A site made of β-strands and their flanking loops sets a binder a double chemical problem: nonpolar side chains have to be covered, while any polar group that loses its water needs a new hydrogen-bonding partner. The target here, a jacalin-type lectin domain-containing protein from Agaricales, presents such a surface to an 88-residue minibinder. All structures and changes in binding described below are computed predictions rather than measurements.

The target sequence, which may be one domain of the protein, is: MTLVAIRSVQFPNRYVRLDGQGVSTLTGPGGGKVNTQTFIGTYETFILQLNDDKTVSFGSTVFKDVFIRMSAAGVPQGENVTGGGGTVNGQFTARTLERFHIHQKADAPGQYKGVVGIESVESPGRFLRLDGNAGLVNVQGVFKTYEEFEILVVG

The starting binder is: MSELERMRRAAIDYIEDKKGPAESLTIRYRVERDDEGVEQIVFDVRDRADPDDSARFIARQNPDDPDAVDIFFEIGGVTVYVIKLPLN

Structure prediction before any mutation:
């Protein structure tokens, strides 16, 4: 298995954190809490699951079978929602809300620096968003600065 | 040592730094040419304790620095740039 951290480009000292406490069964709205951390601890270290449809899921190393979940409700495709929206939390097992496409951004044609967007499979055009000032991880309808991440191999 | 061997060694050192010592891994590699004819080394890395999962890394010579290699990691079918390493 490959272990990764998800680091914000806009807030380079901030990492995505998943607290899967209480997430032991599949529920409609999901559970737990996804927020930010200033270091890579066990809650910020994910099992990178490579799905057979060229998507990925991010599993907790602490909470067995708990994955990052994104619900883009209230976040229209192609629109910048002030402060972001939707819900990012945890879910038991990786279903459609826990699957993501990876989009690599280029500085110029053919010039990549490892900056990626993490797009919902269920909700095309909606991206994971991290606001380091607010300590929030949520959803955005555009791929701009708060939606830029680096995926770091840590194990 | 040839340029390809230096690239391969730098990439394997990176892989072991991130994934663990060589005795805990199965590392297979091949040299191939991309669509523009540029040589690259593709590494398929398996944890011996988890043989059903493999990680793919790619090493390419940095186009702007002949003394560097670029390392990429394949994520969800996308070859994502990771780091520039010096060649020794």
């Amino acid at each position: 298995m490959t272990l990764v951290a998800i680091r914000s480009v806009q807030f380079p000292n901030r990492y995505v954190r998943l607290d899967g406490q209480g997430v032991s069964t599949l529920t409609g709205p999901g559970g737990g809490k996804v927020n930010t951390q200033t270091f890579i601890g066990t809650y910020e270290t994910f099992i990178l699951q490579l799905n057979d449809d060229k998507t990925v899921s991010f599993g907790s190393t602490v909470f067995k079978d708990v994955f990052i979940r994104m619900s883009a409700a209230g976040v229209p495709q192609g629109e910048n929602v002030t402060g972001g929206g939707g819900t990012v939390n945890g879910q038991f097992t990786a279903r459609t809300l826990e699957r993501f496409h990876i989009h690599q951004k280029a500085d110029a044609p053919g010039q990549y620096k490892g900056v990626v967007g993490i797009e919902s499979v269920e909700s095309p055009g909606r991206f994971l968003r991290l606001d380091g000032n607010a300590g929030l991880v949520n959803v955005q309808g555009v791929f701009k600065t708060y939606e830029e991440f680096e995926i770091l191999v840590v194990g | 040592m040839s340029e390809l061997e230096r690239m391969r060694r730098a990439a394997i050192d990176y892989i072991e730094d991130k994934k663990g010592p060589a005795e805990s891994l199965t590392i297979r590699y091949r040299v191939e040419r991309d669509d523009e004819g540029v040589e690259q080394i593709v590494f398929d890395v398996r944890d011996r304790a988890d043989p059903d999962d493999s990680a793919r890394f790619i090493a390419r010579q940095n186009p702007d620095d002949p003394d560097a290699v670029d390392i990429f990691f394949e994520i969800g079918g996308v070859t994502v740039y990771v780091i520039k390493l010096p060649l020794n």

In the starting model, the binder's fourth strand lays F73 against target T2, L48 and V153, and I75 against target L48, I102 and I151. Its fifth strand hydrogen-bonds to target Q104 through the backbone of T79 and Y81, while K18 and K19 in its first helix reach the target's chain ends. Each variant is made from, and compared with, the best design so far. Residues belong to the binder unless identified as the target's.

With V78→L + Y81→T, predicted binding is far weaker. In the fifth strand, Y81 had rested against target Y112, K113 and G114, whereas threonine hydrogen-bonds to the backbone of target I151 in a shifted pose. Position 78 loses its packing against target I102, and I75 leaves target I102 and I151. The shorter side chain at 81 may fail to hold the strand in place, but the two mutations cannot be separated.

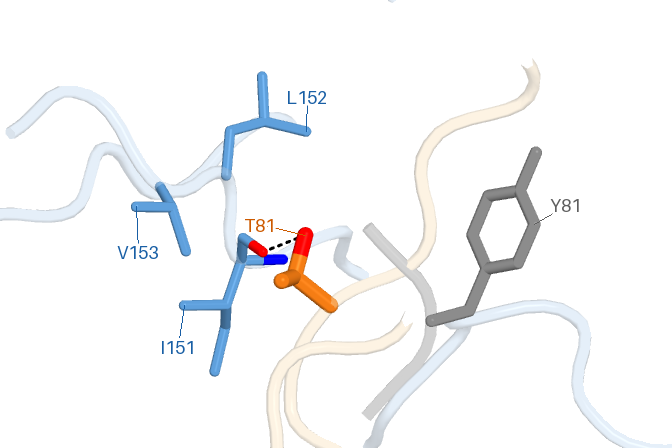
Y81→T near target I151, L152 and V153, with the old binder overlaid on the new pose, the old side chain gray, the new one orange and target residues blue. Dashes in these pictures mark polar contacts in a single prediction; the description keeps to bonds found in a majority of the models.

F73→L + T79→P is predicted to stabilize the complex and becomes the best design so far. Both positions lose contact: L73 only grazes the surface that phenylalanine covered, and P79 brushes target Q104 without the earlier hydrogen bond. Elsewhere, I75 gains target V56, D70 forms a salt bridge with target K113, and K18 trades its hydrogen bond to target G155 for one to the backbone of target V153. Proline may restrict the fifth strand to a useful shape, although neither mutation can be credited alone.

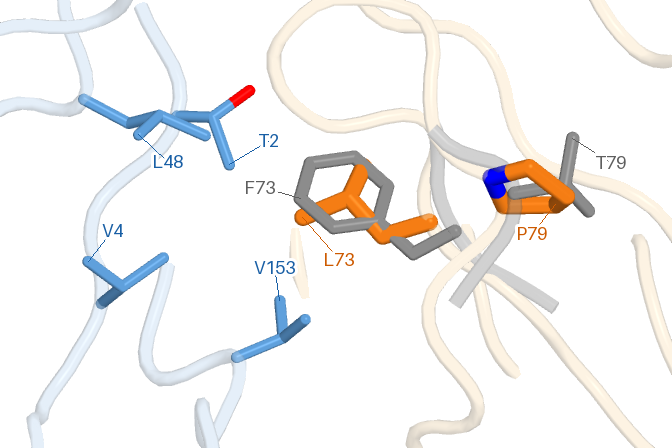
F73→L + T79→P, shown with target T2, V4, L48 and V153.

Predicted affinity decreases sharply with K19→Q + Y81→D. Q19 keeps the hydrogen bond to target T2 but loses that to the backbone of target M1. The pose shifts, taking position 81 from target K113 and G114 to target I151, L152 and V153, and the D70 salt bridge breaks. The resemblance to the threonine variant suggests that short polar side chains suit position 81 poorly, though each came with another mutation.

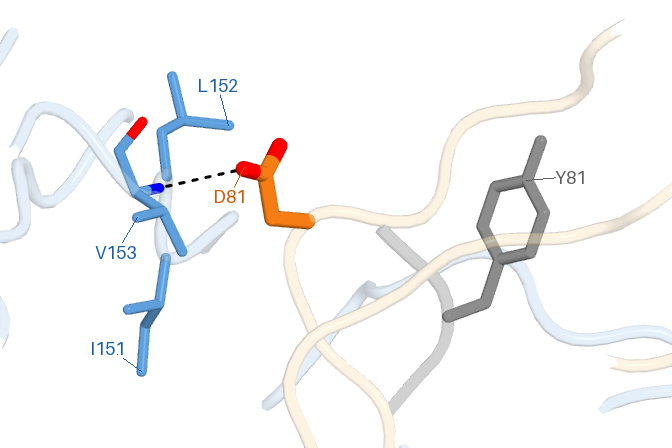
Y81→D beside target I151, L152 and V153, with the old binder overlaid on the new pose.

E36→Q leaves predicted binding essentially unchanged and is not kept. It removes a negative charge from a loop that has no steady contact with the target before or after.

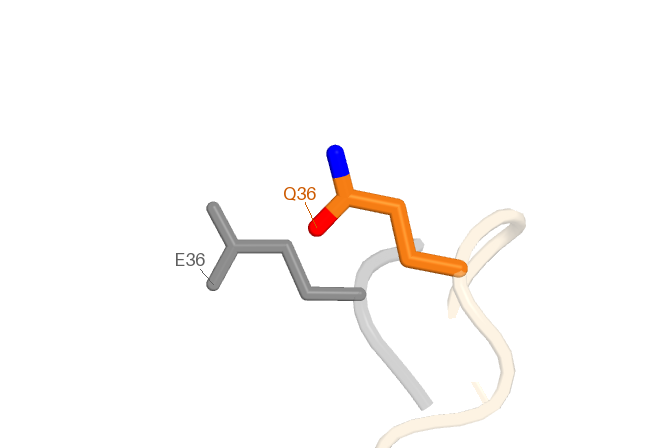
E36→Q, with no target residue near enough to draw.

I75→A is computed to be about neutral. Isoleucine fills the nonpolar patch of target L48, V56, I102 and I151, while alanine only skims that region. New packing of L73 against target T2 and V80 against target I151 may compensate, so a well-packed residue need not be indispensable. I75 stays.

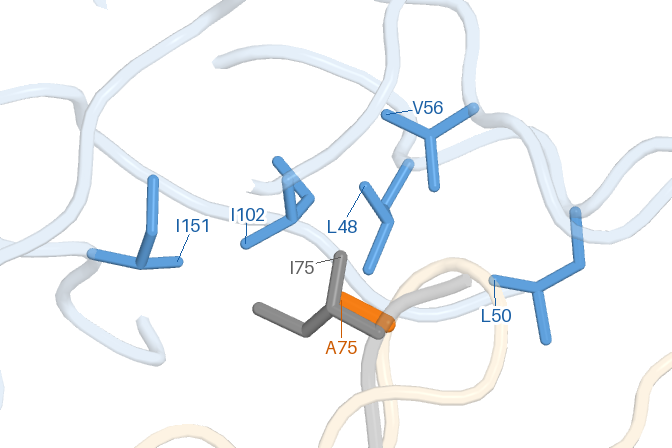
I75→A among target L48, L50, V56, I102 and I151.

With Y81→R, predicted affinity increases, and this variant becomes the best design so far. Tyrosine lay against target K113 and G114; arginine keeps the K113 contact and restores a backbone hydrogen bond to target Q104, although the D70 salt bridge is lost. Since arginine and lysine are both positive, attraction between them cannot explain the gain. More plausibly, the long, flexible side chain packs while letting the backbone settle, which threonine and aspartate may be too short to do.

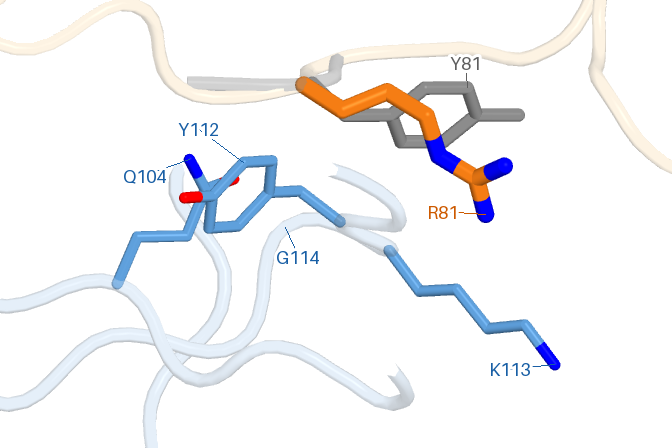
Y81→R with target Q104, Y112, K113 and G114.

G76→Q makes no appreciable difference to predicted affinity and is set aside. The loop glycine made only glancing contact, whereas glutamine lies against target L50, K54 and T55 and hydrogen-bonds to the backbone of target N51 and T55. However, I75 loses target V56 and I102, and K18 loses its hydrogen bond to target V153, so the gains and losses may cancel.

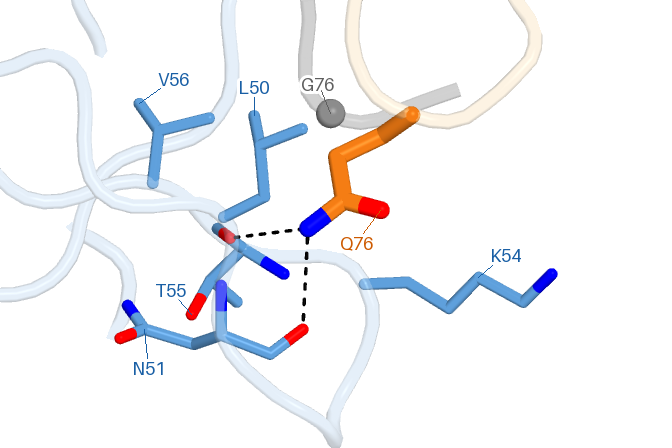
G76→Q with target L50, N51, K54, T55 and V56.

Predicted binding holds steady with V38→R, which is not adopted. Neither the nonpolar nor the charged side chain at this second-strand position engages the target consistently.

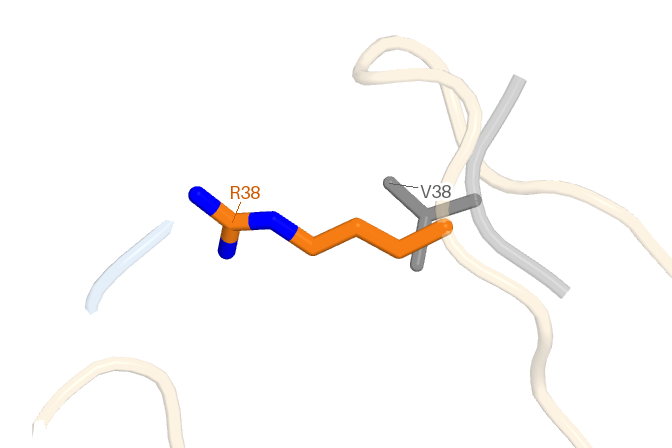
V38→R, with no target residue within drawing range.

For I83→V, the computed stability of the complex is about the same, and isoleucine is retained. This fifth-strand position makes no lasting target contact in either form. K18 loses its hydrogen bond to target V153, apparently at little cost.

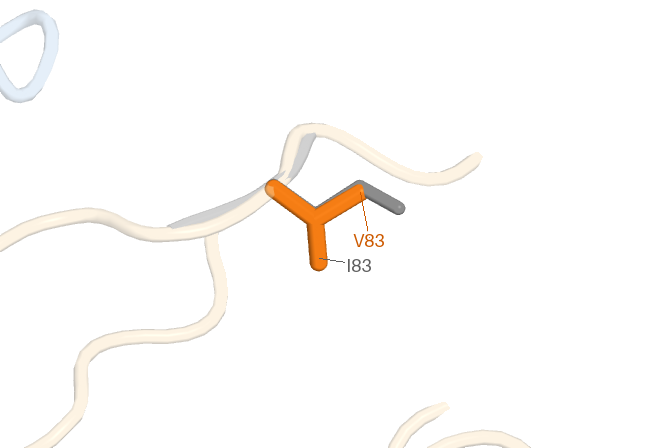
I83→V, with no target residue close enough to show.

P79→I is computed to be unfavorable. In the best design so far, the P79 backbone hydrogen-bonds to target Q104, and isoleucine preserves that bond, so the contacts do not explain the result. One possibility is that a bulky nonpolar side chain is a liability where it has nothing to pack against.

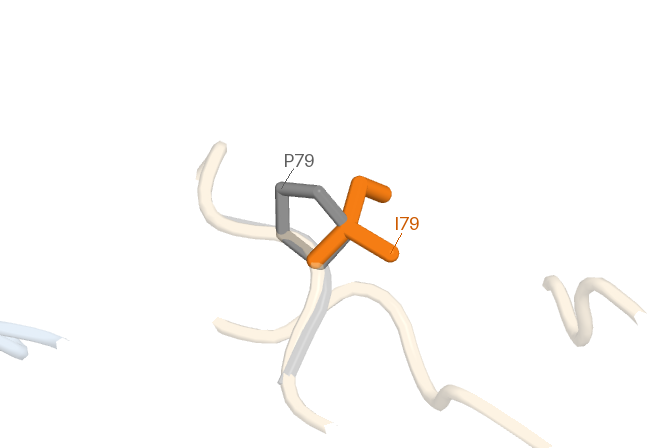
P79→I, shown without target residues.

A repeat of E36→Q, now in the design carrying R81, again has no clear effect on predicted affinity. The loop residue still finds no stable partner on the target.

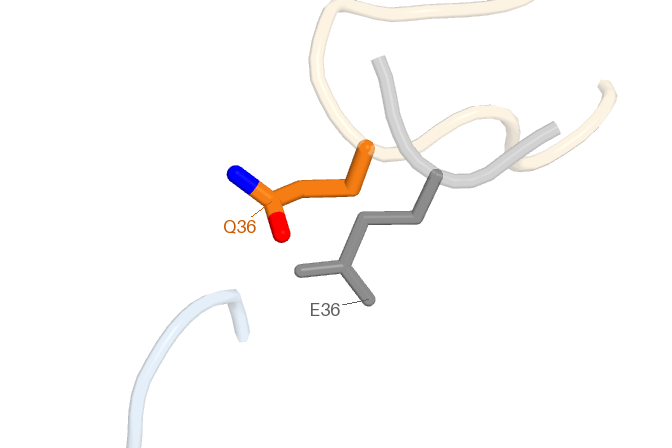
E36→Q, with no target residue in drawing range.

V31→I is predicted neither to stabilize nor to destabilize the complex, and is not carried forward. It adds a methylene group in the first strand, where neither residue holds a contact with the target.

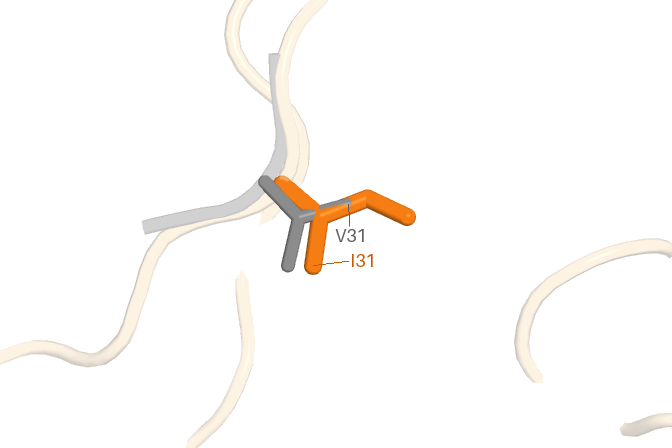
V31→I, with no target residue near enough to appear.

Combining E36→Q + G76→Q leaves predicted binding where it was. Q36 stays out of the interface, and Q76 repeats its exchange, engaging target L50, N51, K54 and T55 while I75 lets go of target V56 and I102.

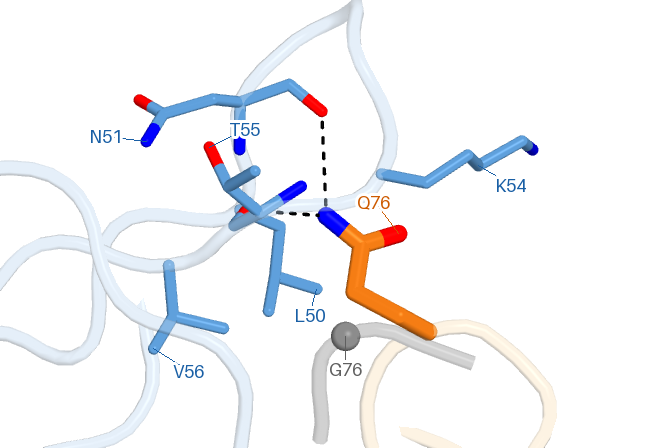
G76→Q in the variant with E36→Q, beside target L50, N51, K54, T55 and V56.

V31→I + G76→Q is likewise computed to be roughly neutral. I31 adds no steady target contact, and the packing and hydrogen bonds of Q76 again come with losses at I75 and K18. Neither combination is kept.

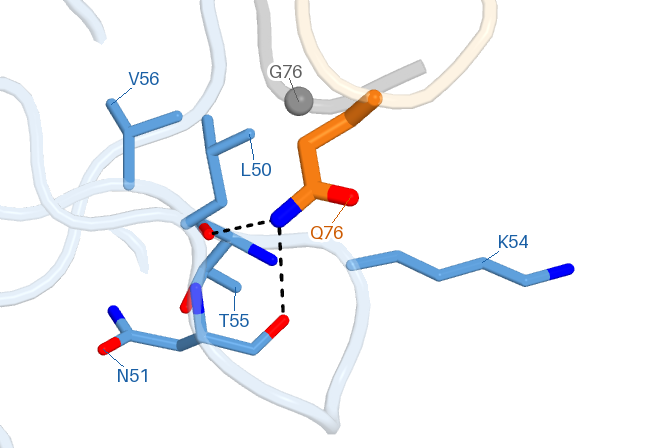
G76→Q in the variant with V31→I, beside target L50, N51, K54, T55 and V56.

With P79→N, predicted affinity is little changed, and proline stays. The backbone hydrogen bond to target Q104 persists, as it did with isoleucine. That a small polar residue is tolerated suggests that the proline ring is not essential, and that isoleucine's penalty lies in its bulk or nonpolar character.

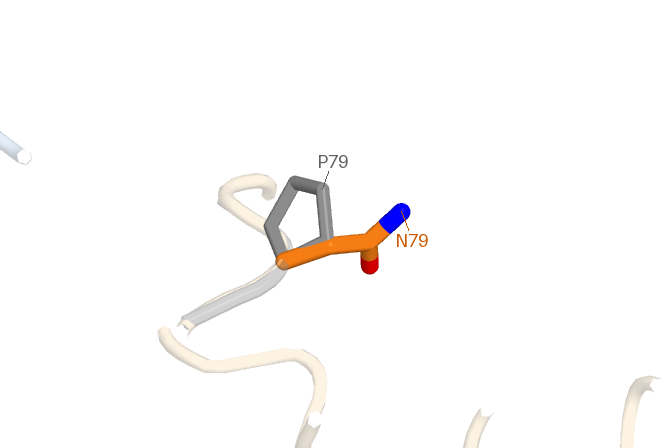
P79→N, with no target residues drawn.

D13→A + G76→Q yields much the same predicted binding and is not adopted. Position 13, in the first helix, has no persistent target contact with or without its charge. Q76 makes its usual contacts, while I75 loses target V56, and K18 and K19 lose their hydrogen bonds to the target backbone.

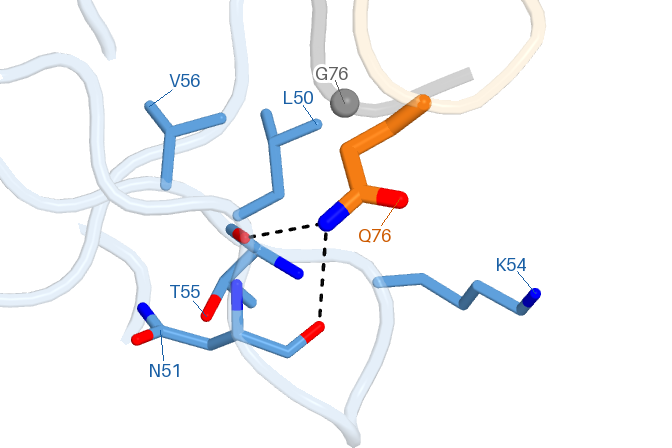
G76→Q in the variant with D13→A, beside target L50, N51, K54, T55 and V56.

A55→G + P79→L is predicted to destabilize the complex. Glycine removes the light contact between this third-strand position and target T2. L79 keeps its backbone hydrogen bond to target Q104, but R81 loses its own. Leucine fits the pattern suggested by isoleucine at 79, yet glycine also tends to loosen β-strands, so either mutation could be responsible.

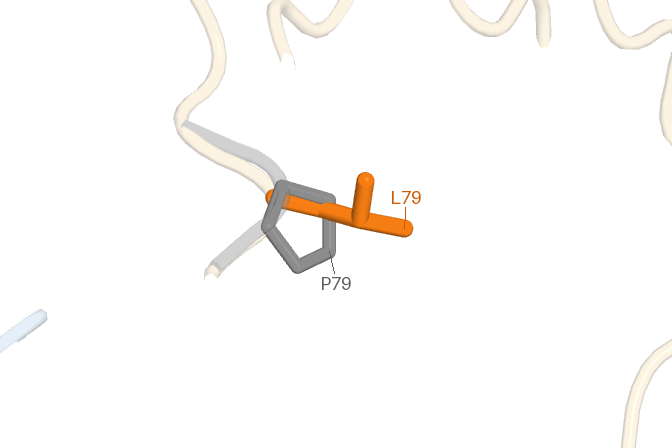
P79→L, with no target residue close enough to draw.

F57→P is computed to be strongly unfavorable. Phenylalanine only grazed target V153 and proline makes no steady contact, a difference that seems too small to account for the result, even with I75 losing target V56. More likely, proline, which lacks a backbone NH, disrupts pairing of the third strand within the binder's own sheet.

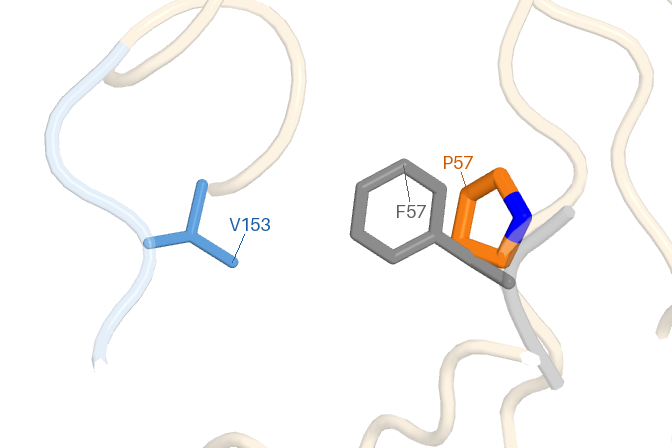
F57→P near target V153.

The best design overall carries F73→L + T79→P + Y81→R, with stronger predicted binding than the start and a confidently modelled interface. Its sequence is: MSELERMRRAAIDYIEDKKGPAESLTIRYRVERDDEGVEQIVFDVRDRADPDDSARFIARQNPDDPDAVDIFLEIGGVPVRVIKLPLN

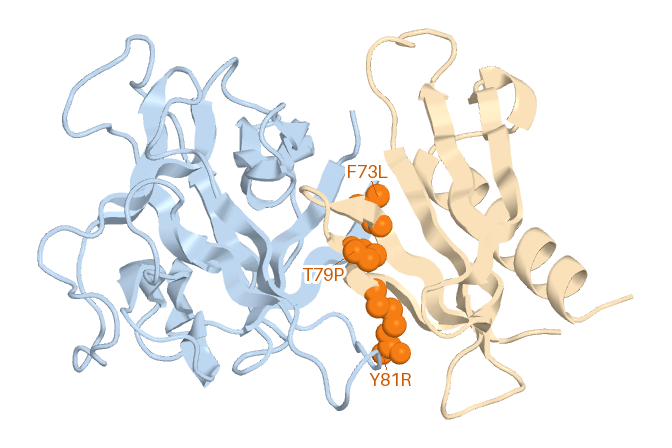
The whole final complex, with the target pale blue, the binder pale orange and the side chains that differ from the start as orange spheres.

The predictions favor a binder whose fifth strand hydrogen-bonds to target Q104 through the backbone at positions 79 and 81, with V80 and V82 covering target V116 and V153. Position 81 does best with a long side chain that lies along target K113, arginine ahead of tyrosine, and position 79 with proline or asparagine. I75 covers target L48, V56, I102 and I151, although alanine is tolerated, and leucine suffices at 73 alongside P79. Around this core, K18 and K19 supply hydrogen bonds to target V153, M1 and T2, while D53 and P63 rest against target M1 and Q111, respectively.

The same predictions argue against proline at 57, bulky nonpolar residues at 79 and, with less certainty, short polar residues at 81. They show no benefit from the mutations away from the interface, or from added contacts at 76 that come at the expense of neighboring packing.